# Designing an antibody Fv against a bacterial corrinoid adenosyltransferase

A glutamate on one helix of this bacterial corrinoid adenosyltransferase stands out: the starting antibody's CDR-H2 loop cradles it with backbone hydrogen bonds. All structures and binding effects described here are computed predictions, and none has been measured.

Target sequence: MKIYTKTGDKGTTSLLGGERVFKDDQRLNAYGTVDELNSLLGLAAAEIENPELLEVLRGIQAELFEVGVDLATPADSKVKIDRFDTAKAERLESLIDKFEERLPVLKNFILPGGSRAGALLHYARTVCRRAERETAALMKTVEIKNPVLVYLNRLSDLLFVLARYCNKIDGAPEIIWKK

Starting Fv: VH: EVQLVESGGGLIQPGGSLRLSCVVSGFTFSDYTMSWIRQAPGKGLEWVSVIYVRGRTYYADSVKGRFTISRDSSQNTLYLQMNSLRAEDTAVYYCARGSSLLGAWGQGTLVTVSS VL: DIQMTQSPSPLSASVGDRVTITCQASQDIFNKLNWYQQKPGKAPKLLIHDASYLHAGVPSRFSGSGSGTDFTFTISSLQPEDIATYYCQQSIFLPYTFGGGTKVEIK

Backbone model:
């Protein structure tokens, strides 16, 4: 079963519900940005040798695939899937704390950049924030306990911390933003 | 069920010492960052201290050098050693799970510093 | 340290009223703001994280919005059990400072 197709119907056939609906362009935007994020994490991973970081990134990529499947499946779809679990955001919180502890305390904003891996993860953070905004727009009212939104929100925080950590282990100094 | 239970509060004279304890259950203590928050009677909440999973600690300026946060994972217990206590340290002391986001709180233990 | 200023304090309203509390940060904190409820004699309870995300089990009458330095917490229809003091907290930089609180009372 393919999650994506080769149709010329503006990508609407990639939705797991089997329904072609042009008014679901917002769903395709959110799903497409999550896919872009996942690919960008793959690119960042190619610049990383640290096994602990690679394991974390691969876990996030697997979870982003699940996020994509959830986003592609309307709530009223006849296709039954396991919906994305809220507990996964708690794991991101634990990871944030774990890596943040290894870093100097920030008192000021920093410029995004650093080593190739650090810079790519800073970039991934911004794509993650776009995915979050697009997912929020898809959900016309903010749903209480929307697990995908909570996950993407936490993931952007984790990617910031991991970018800083990559810079630390790669020896790249962080540049303080001056007002 | 996540539970945090503080103890060790009481009445102490200025300059004295107390050690607060927070016994936790319902989660894997060694995986979580822990914080102390305090609230003077009739006043708002004040962040006091945090201890991270690997033991790194931070303190509010008002308590730095006098208070020490620590944890014993074998006992599922968070501690706050408070030395050189002052009248302005009078507060209910809460333990909480987390650092920037405090999702679970204990019910607090009262510390009164008075001559 | 980042200073957090809440208003109004205190606030009196009737059951069914829309209640609005504001919180202002002394510098840009993006969306890194949390809201807590503290009922009389009880520990604080997390209601909202990152400006607008409801914590598990929190009723939908509670909402939050804002970014940058200005944030709003809203109770769409005040209930008797909502009598409490509400605190904002910035979550971007240590120390994670709280607002002074807004006590909500029923008229």

Numbering runs sequentially along each chain, without an antibody numbering scheme. Binder residues are marked heavy-chain or light-chain, and all others belong to the target.

That glutamate is Glu101. Nearby, the light chain covers the target loop from Val105 to Phe109 and a helical face carrying Asn153, Arg154 and Asp157. Each step edits the best design so far, called the reference, and is compared with it.

## Step 1: heavy-chain Tyr52→Ile/light-chain Phe93→Ile

Heavy-chain Tyr52 rests against target Glu101, while light-chain Phe93 lies along target Leu106 through Phe109. Replacing both with isoleucine is predicted to diminish binding sharply. The variant cannot be placed reliably on the target. Losing broad aromatic surfaces may be the cause, but either edit could be responsible.

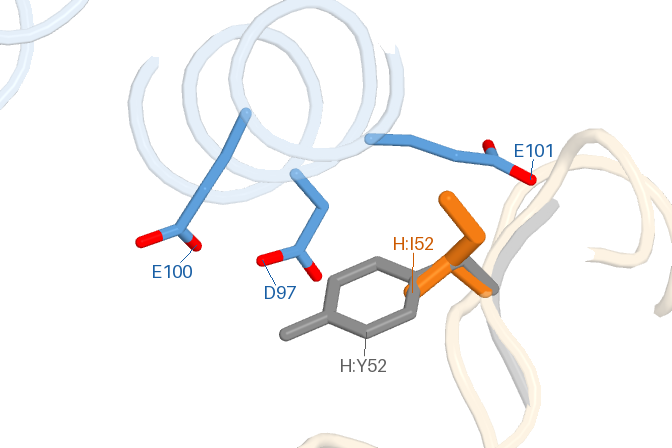
Heavy-chain Tyr52→Ile overlaid on the reference pose near Asp97, Glu100 and Glu101, with the old side chain gray, the new one orange and target residues blue. These views use one predicted model apiece and draw its polar contacts as dashes; some don't hold up in repeat predictions, and the text doesn't count them.

## Step 2: heavy-chain Ser100→Trp

Heavy-chain Ser100, in CDR-H3, has no consistent contact with the target. Tryptophan here is strongly favored by the calculation and enters the reference. It lies against target Glu93, Ile96 and Arg154 and hydrogen-bonds to Asp97, while the light chain gains contacts with target Lys145. An indole can cover hydrophobic surface and still donate a hydrogen bond, which probably suits this partly greasy, partly charged patch.

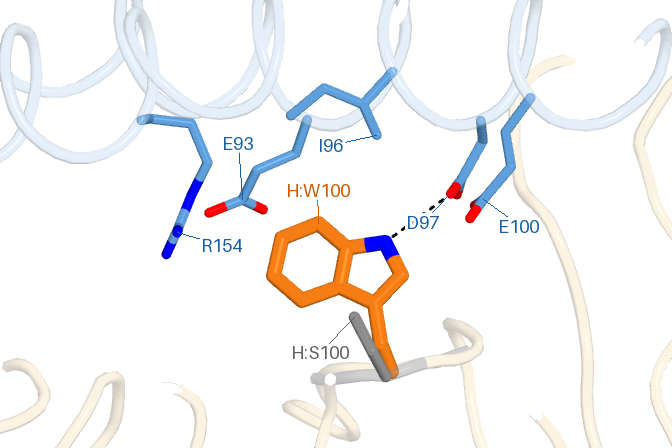
Heavy-chain Ser100→Trp with target Glu93, Ile96, Asp97, Glu100 and Arg154.

## Step 3: light-chain Asn31→His

Light-chain Asn31, in CDR-L1, only grazes target Asn153. The histidine variant ranks lower and is dropped. Its ring makes marginal contact with target Arg129 instead, so it may fit less well beside Asn153, though such faint contacts explain little.

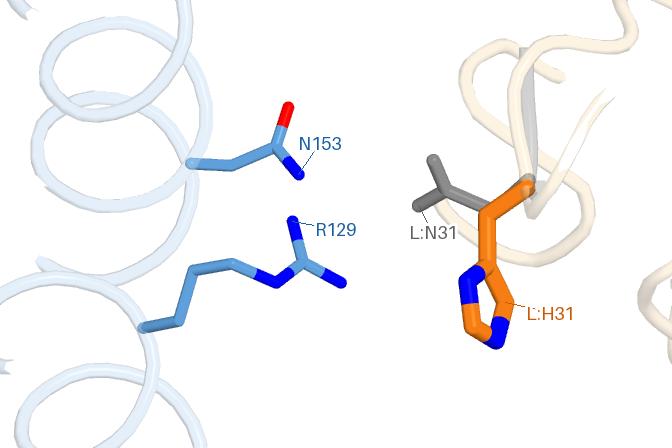
Light-chain Asn31→His with target Arg129 and Asn153.

## Step 4: heavy-chain Arg54→Gly/Arg56→Lys

Both CDR-H2 arginines touch target Glu101 and hydrogen-bond to it through their backbones. Heavy-chain Arg54 also sits near target Arg102, and heavy-chain Arg56 bonds to the backbone of target Glu101 and Leu103.

Together, the edits are predicted to boost binding, and both are carried forward. The loop's backbone bonds survive and the lysine still leans on Glu101, although the bonds to the target's backbone go. Relief of repulsion from Arg102 is a plausible reason, but neither edit is tested alone.

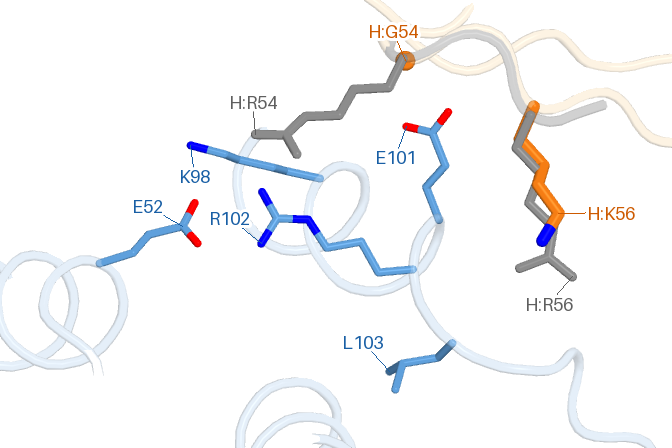
Heavy-chain Arg54→Gly/Arg56→Lys with target Lys98, Glu101, Arg102 and Leu103.

## Step 5: light-chain Tyr96→Val

Light-chain Tyr96, in CDR-L3, brushes target Glu100. Valine is inferior by the score and has no lasting target contact. Despite new heavy-chain hydrogen bonds to the acidic helix, heavy-chain Trp100 loses its hold on target Glu93, Ile96 and Asp97. The tyrosine may therefore help position the tryptophan.

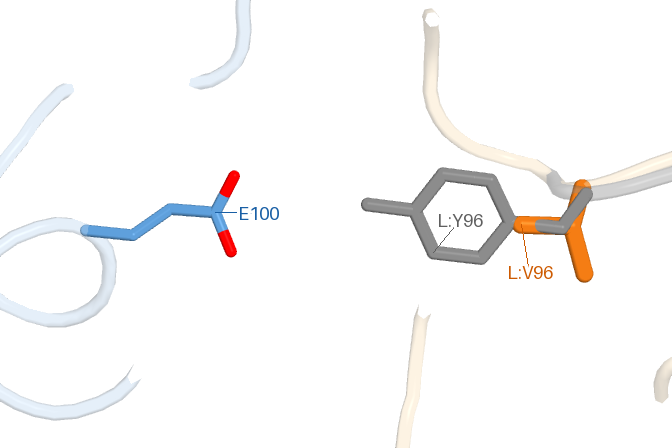
Light-chain Tyr96→Val with target Glu100.

## Step 6: heavy-chain Gly54→Thr

Heavy-chain Gly54 hydrogen-bonds through its backbone to target Glu101. With threonine, the design ranks far lower and has no dependable binding pose. Arginine was accommodated here, so size alone is an unlikely cause. Threonine's branching next to the backbone may strain the turn.

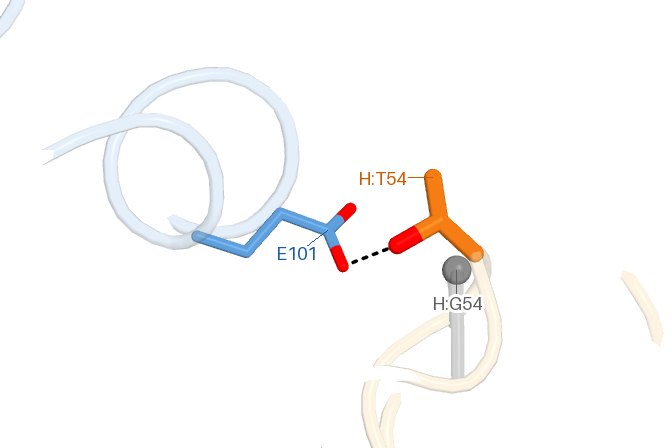
Heavy-chain Gly54→Thr with target Glu101.

## Step 7: heavy-chain Tyr52→His

In the current reference, heavy-chain Tyr52 lies against target Asp97 and Glu101. The calculation strongly disfavors histidine, leaving the complex's geometry uncertain. A smaller, more polar ring probably cannot replace tyrosine's broad contact with the helix.

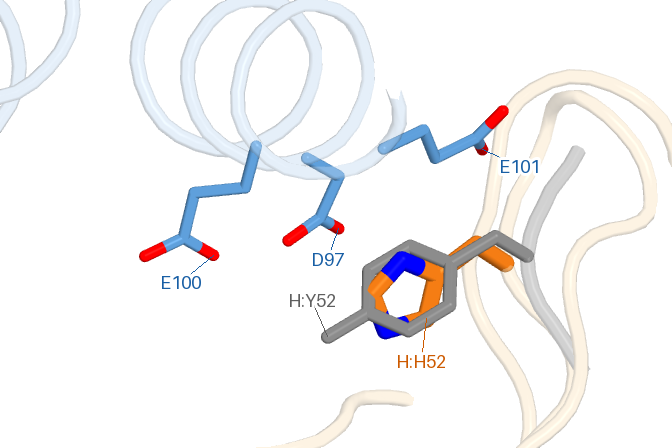
Heavy-chain Tyr52→His with target Asp97, Glu100 and Glu101.

## Step 8: light-chain Asn31→Ser

This edit shortens light-chain Asn31, which lightly touches target Asn153. Predicted binding diminishes. Serine makes no regular target contact, and although the heavy chain gains contacts with target Asp97 and Glu101, light-chain Asp50 loses its salt bridge to target Arg154. Asparagine may help organize this polar region in a way that neither serine nor histidine does.

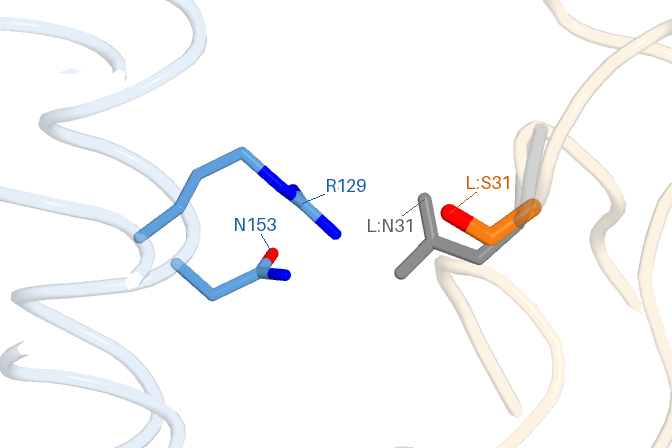
Light-chain Asn31→Ser with target Arg129 and Asn153.

## Step 9: heavy-chain Tyr52→Glu

Glutamate replaces the ring of heavy-chain Tyr52, which covers target Asp97 and Glu101. The result is far inferior by the score, and no trustworthy pose emerges. Beyond the loss of the ring, a negative charge among the target's carboxylates is likely to be repelled.

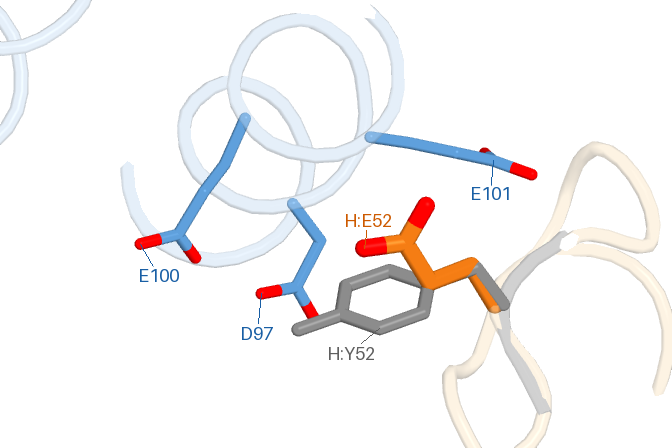
Heavy-chain Tyr52→Glu overlaid on the reference pose near target Asp97, Glu100 and Glu101.

## Step 10: heavy-chain Thr33→Lys/light-chain Asn31→Gln

Heavy-chain Thr33, in CDR-H1, hydrogen-bonds to target Asp97, and light-chain Asn31 skims target Asn153. This pair ranks much lower, with its placement unresolved. Lysine might be too long for a spot where threonine already reaches its partner, but the glutamine could also contribute.

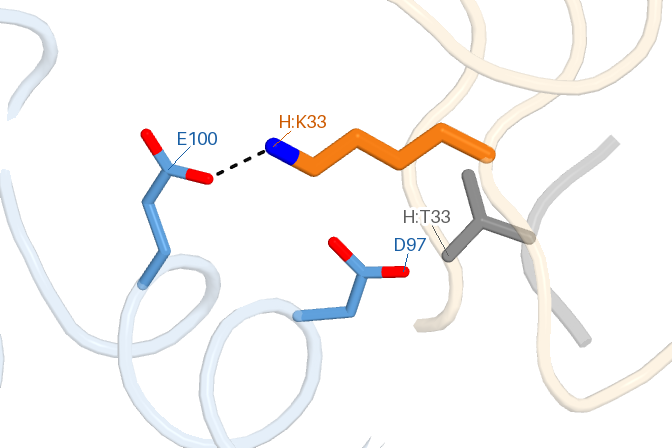
Heavy-chain Thr33→Lys with target Asp97 and Glu100.

## Step 11: heavy-chain Gly55→Ser/Ser99→Tyr

Heavy-chain Gly55 makes a backbone hydrogen bond to target Glu101, and heavy-chain Ser99 just reaches target Asp97. Predicted binding is essentially unchanged, so the reference stays. The new serine preserves the backbone bond, the tyrosine finds no stable partner, and light-chain Asp28 slips off target Phe109. Both edits seem tolerated, though opposing effects could cancel.

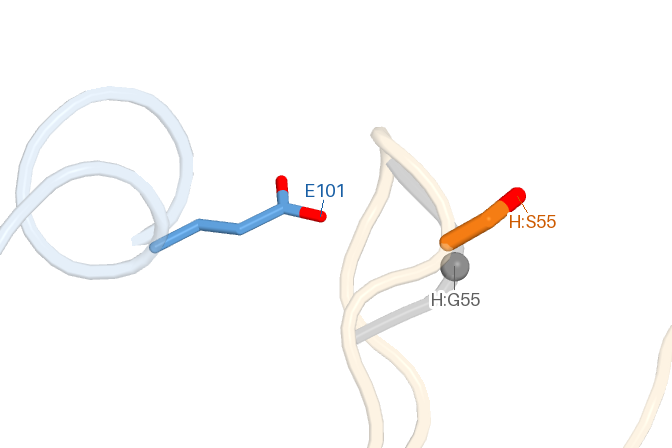
Heavy-chain Gly55→Ser with target Glu101.

## Step 12: heavy-chain Tyr52→Lys

A positive charge takes the place of heavy-chain Tyr52 against target Asp97 and Glu101. It is heavily disfavored by the calculation, which yields no credible docking arrangement. Since lysine fares poorly despite complementing the acids, tyrosine's shape probably matters more here than charge.

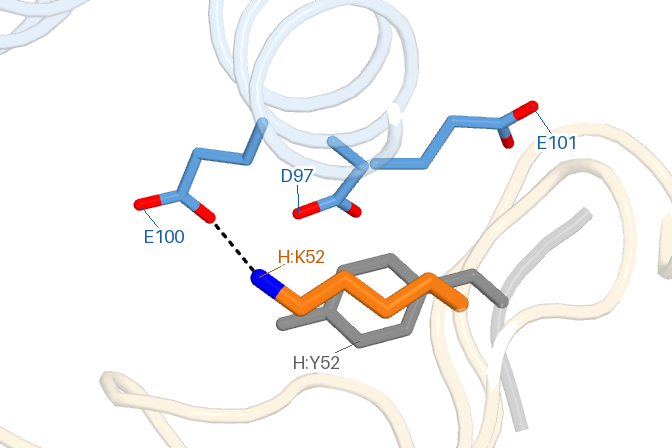
Heavy-chain Tyr52→Lys with target Asp97, Glu100 and Glu101.

## Step 13: heavy-chain Gly54→Asp

Aspartate goes in at heavy-chain Gly54, whose backbone bonds to target Glu101. The edit is predicted to diminish binding greatly, and the pose becomes unreliable. Target Arg102 is close, but the new carboxylate may repel Glu101 or compete with it for the loop's backbone amides.

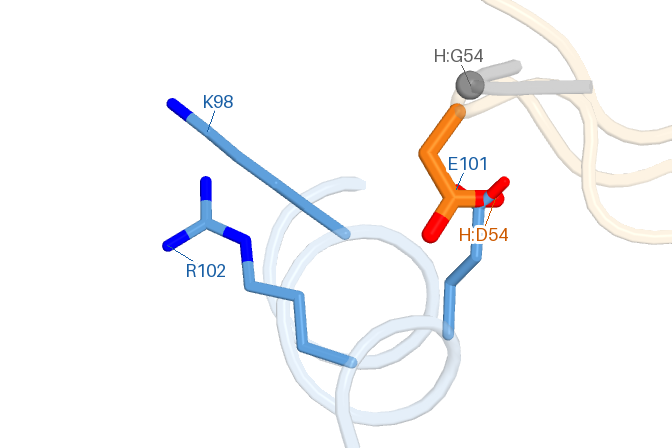
Heavy-chain Gly54→Asp overlaid on the reference pose near target Lys98, Glu101 and Arg102.

## Step 14: light-chain Asp28→Leu/Tyr53→Arg

Light-chain Asp28 touches target Phe109. Light-chain Tyr53, in CDR-L2, hydrogen-bonds to target Glu132 and sits against Leu149, Val150 and Asn153. The double edit ranks far below the reference and gives no convincing complex. Arginine may be a poor substitute on that largely hydrophobic patch, but its effect cannot be separated from the leucine's.

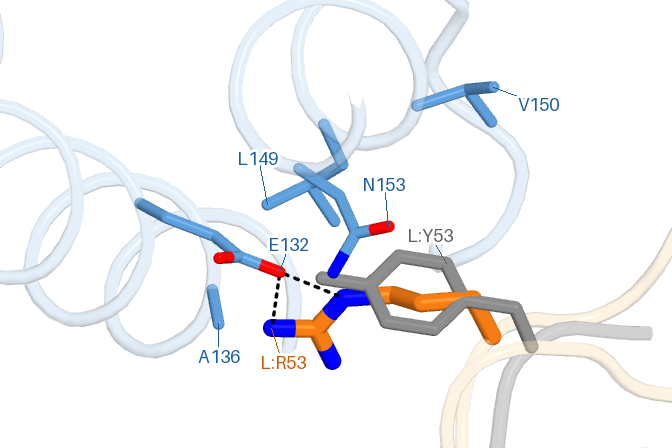
Light-chain Tyr53→Arg with target Glu132, Leu149, Val150 and Asn153.

## Step 15: heavy-chain Tyr52→Asn/light-chain Pro95→Asp

Heavy-chain Tyr52 contacts target Asp97 and Glu101, while light-chain Pro95 has only a glancing contact with target Lys107. By the score, this variant is much inferior, and its binding mode is undetermined. That fits the other tyrosine replacements, although removing the proline could also loosen CDR-L3.

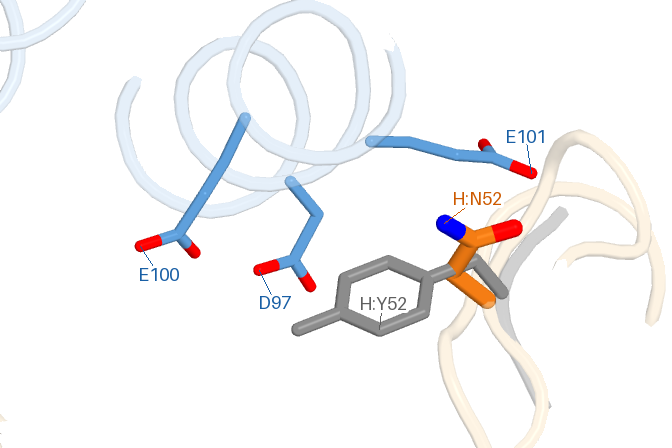
Heavy-chain Tyr52→Asn overlaid on the reference pose near target Asp97, Glu100 and Glu101.

## Step 16: light-chain Leu94→Phe

Light-chain Leu94, in CDR-L3, rests on target Val105 and bonds through its backbone to Lys107. The calculation favors phenylalanine, which joins the reference. It keeps the Val105 contact, and its backbone now pairs with that of target Leu106, while light-chain Ile92 leaves target Phe109. The larger ring may seat the two loops together more snugly.

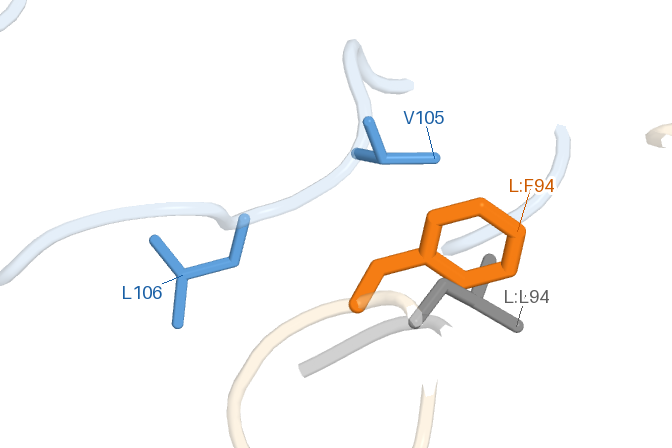
Light-chain Leu94→Phe with target Val105 and Leu106.

## Step 17: heavy-chain Ser99→Arg

Heavy-chain Ser99 makes scant contact with target Asp97. Arginine ranks lower and is not kept. It forms salt bridges with target Asp97 and Glu100, and light-chain Ile92 returns to target Phe109, but heavy-chain Trp100 loses its contacts with target Glu93, Ile96 and Asp97. Exposed salt bridges apparently cannot make up for unseating the tryptophan.

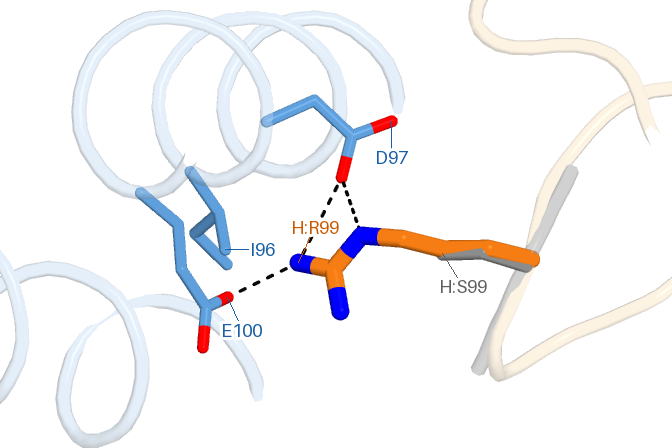
Heavy-chain Ser99→Arg with target Ile96, Asp97 and Glu100.

## The resulting design

The best design overall comes from step 16 and carries heavy-chain Arg54→Gly/Arg56→Lys/Ser100→Trp and light-chain Leu94→Phe. It ranks far higher than the start, and its interface is predicted with confidence.

Final Fv: VH: EVQLVESGGGLIQPGGSLRLSCVVSGFTFSDYTMSWIRQAPGKGLEWVSVIYVGGKTYYADSVKGRFTISRDSSQNTLYLQMNSLRAEDTAVYYCARGSWLLGAWGQGTLVTVSS VL: DIQMTQSPSPLSASVGDRVTITCQASQDIFNKLNWYQQKPGKAPKLLIHDASYLHAGVPSRFSGSGSGTDFTFTISSLQPEDIATYYCQQSIFFPYTFGGGTKVEIK

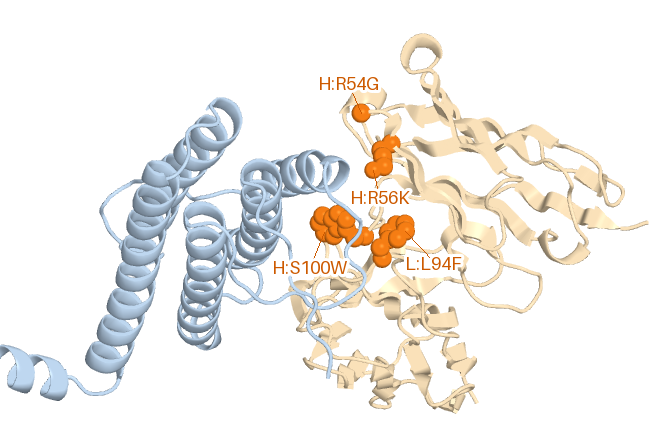
The final complex, with the target pale blue, the binder pale orange and side chains that differ from the start as orange spheres.

## What this target wants

On the acidic helix, the predictions favor large aromatics that can also hydrogen-bond: heavy-chain Trp100 across target Glu93, Ile96 and Asp97, and heavy-chain Tyr52 against target Glu101. The backbone of heavy-chain positions 54 to 56 holds Glu101, with glycine the best residue tried at 54, while heavy-chain Thr33 bonds to target Asp97.

Along the target's Val105 to Phe109 loop, the favored design uses aromatic rings at light-chain Phe30, Phe93 and Phe94. Around target Asn153, it keeps light-chain Asn31 as a hydrogen-bond partner and light-chain Tyr53 for packing. Light-chain Lys32 and Asp50 pair with target Asp157 and Arg154, respectively.

The predictions argue against replacing heavy-chain Tyr52, putting threonine or aspartate at heavy-chain position 54, or swapping out light-chain Asn31. They also disfavor edits that dislodge heavy-chain Trp100, such as shrinking light-chain Tyr96 or adding arginine at heavy-chain position 99, even when new polar contacts form in exchange.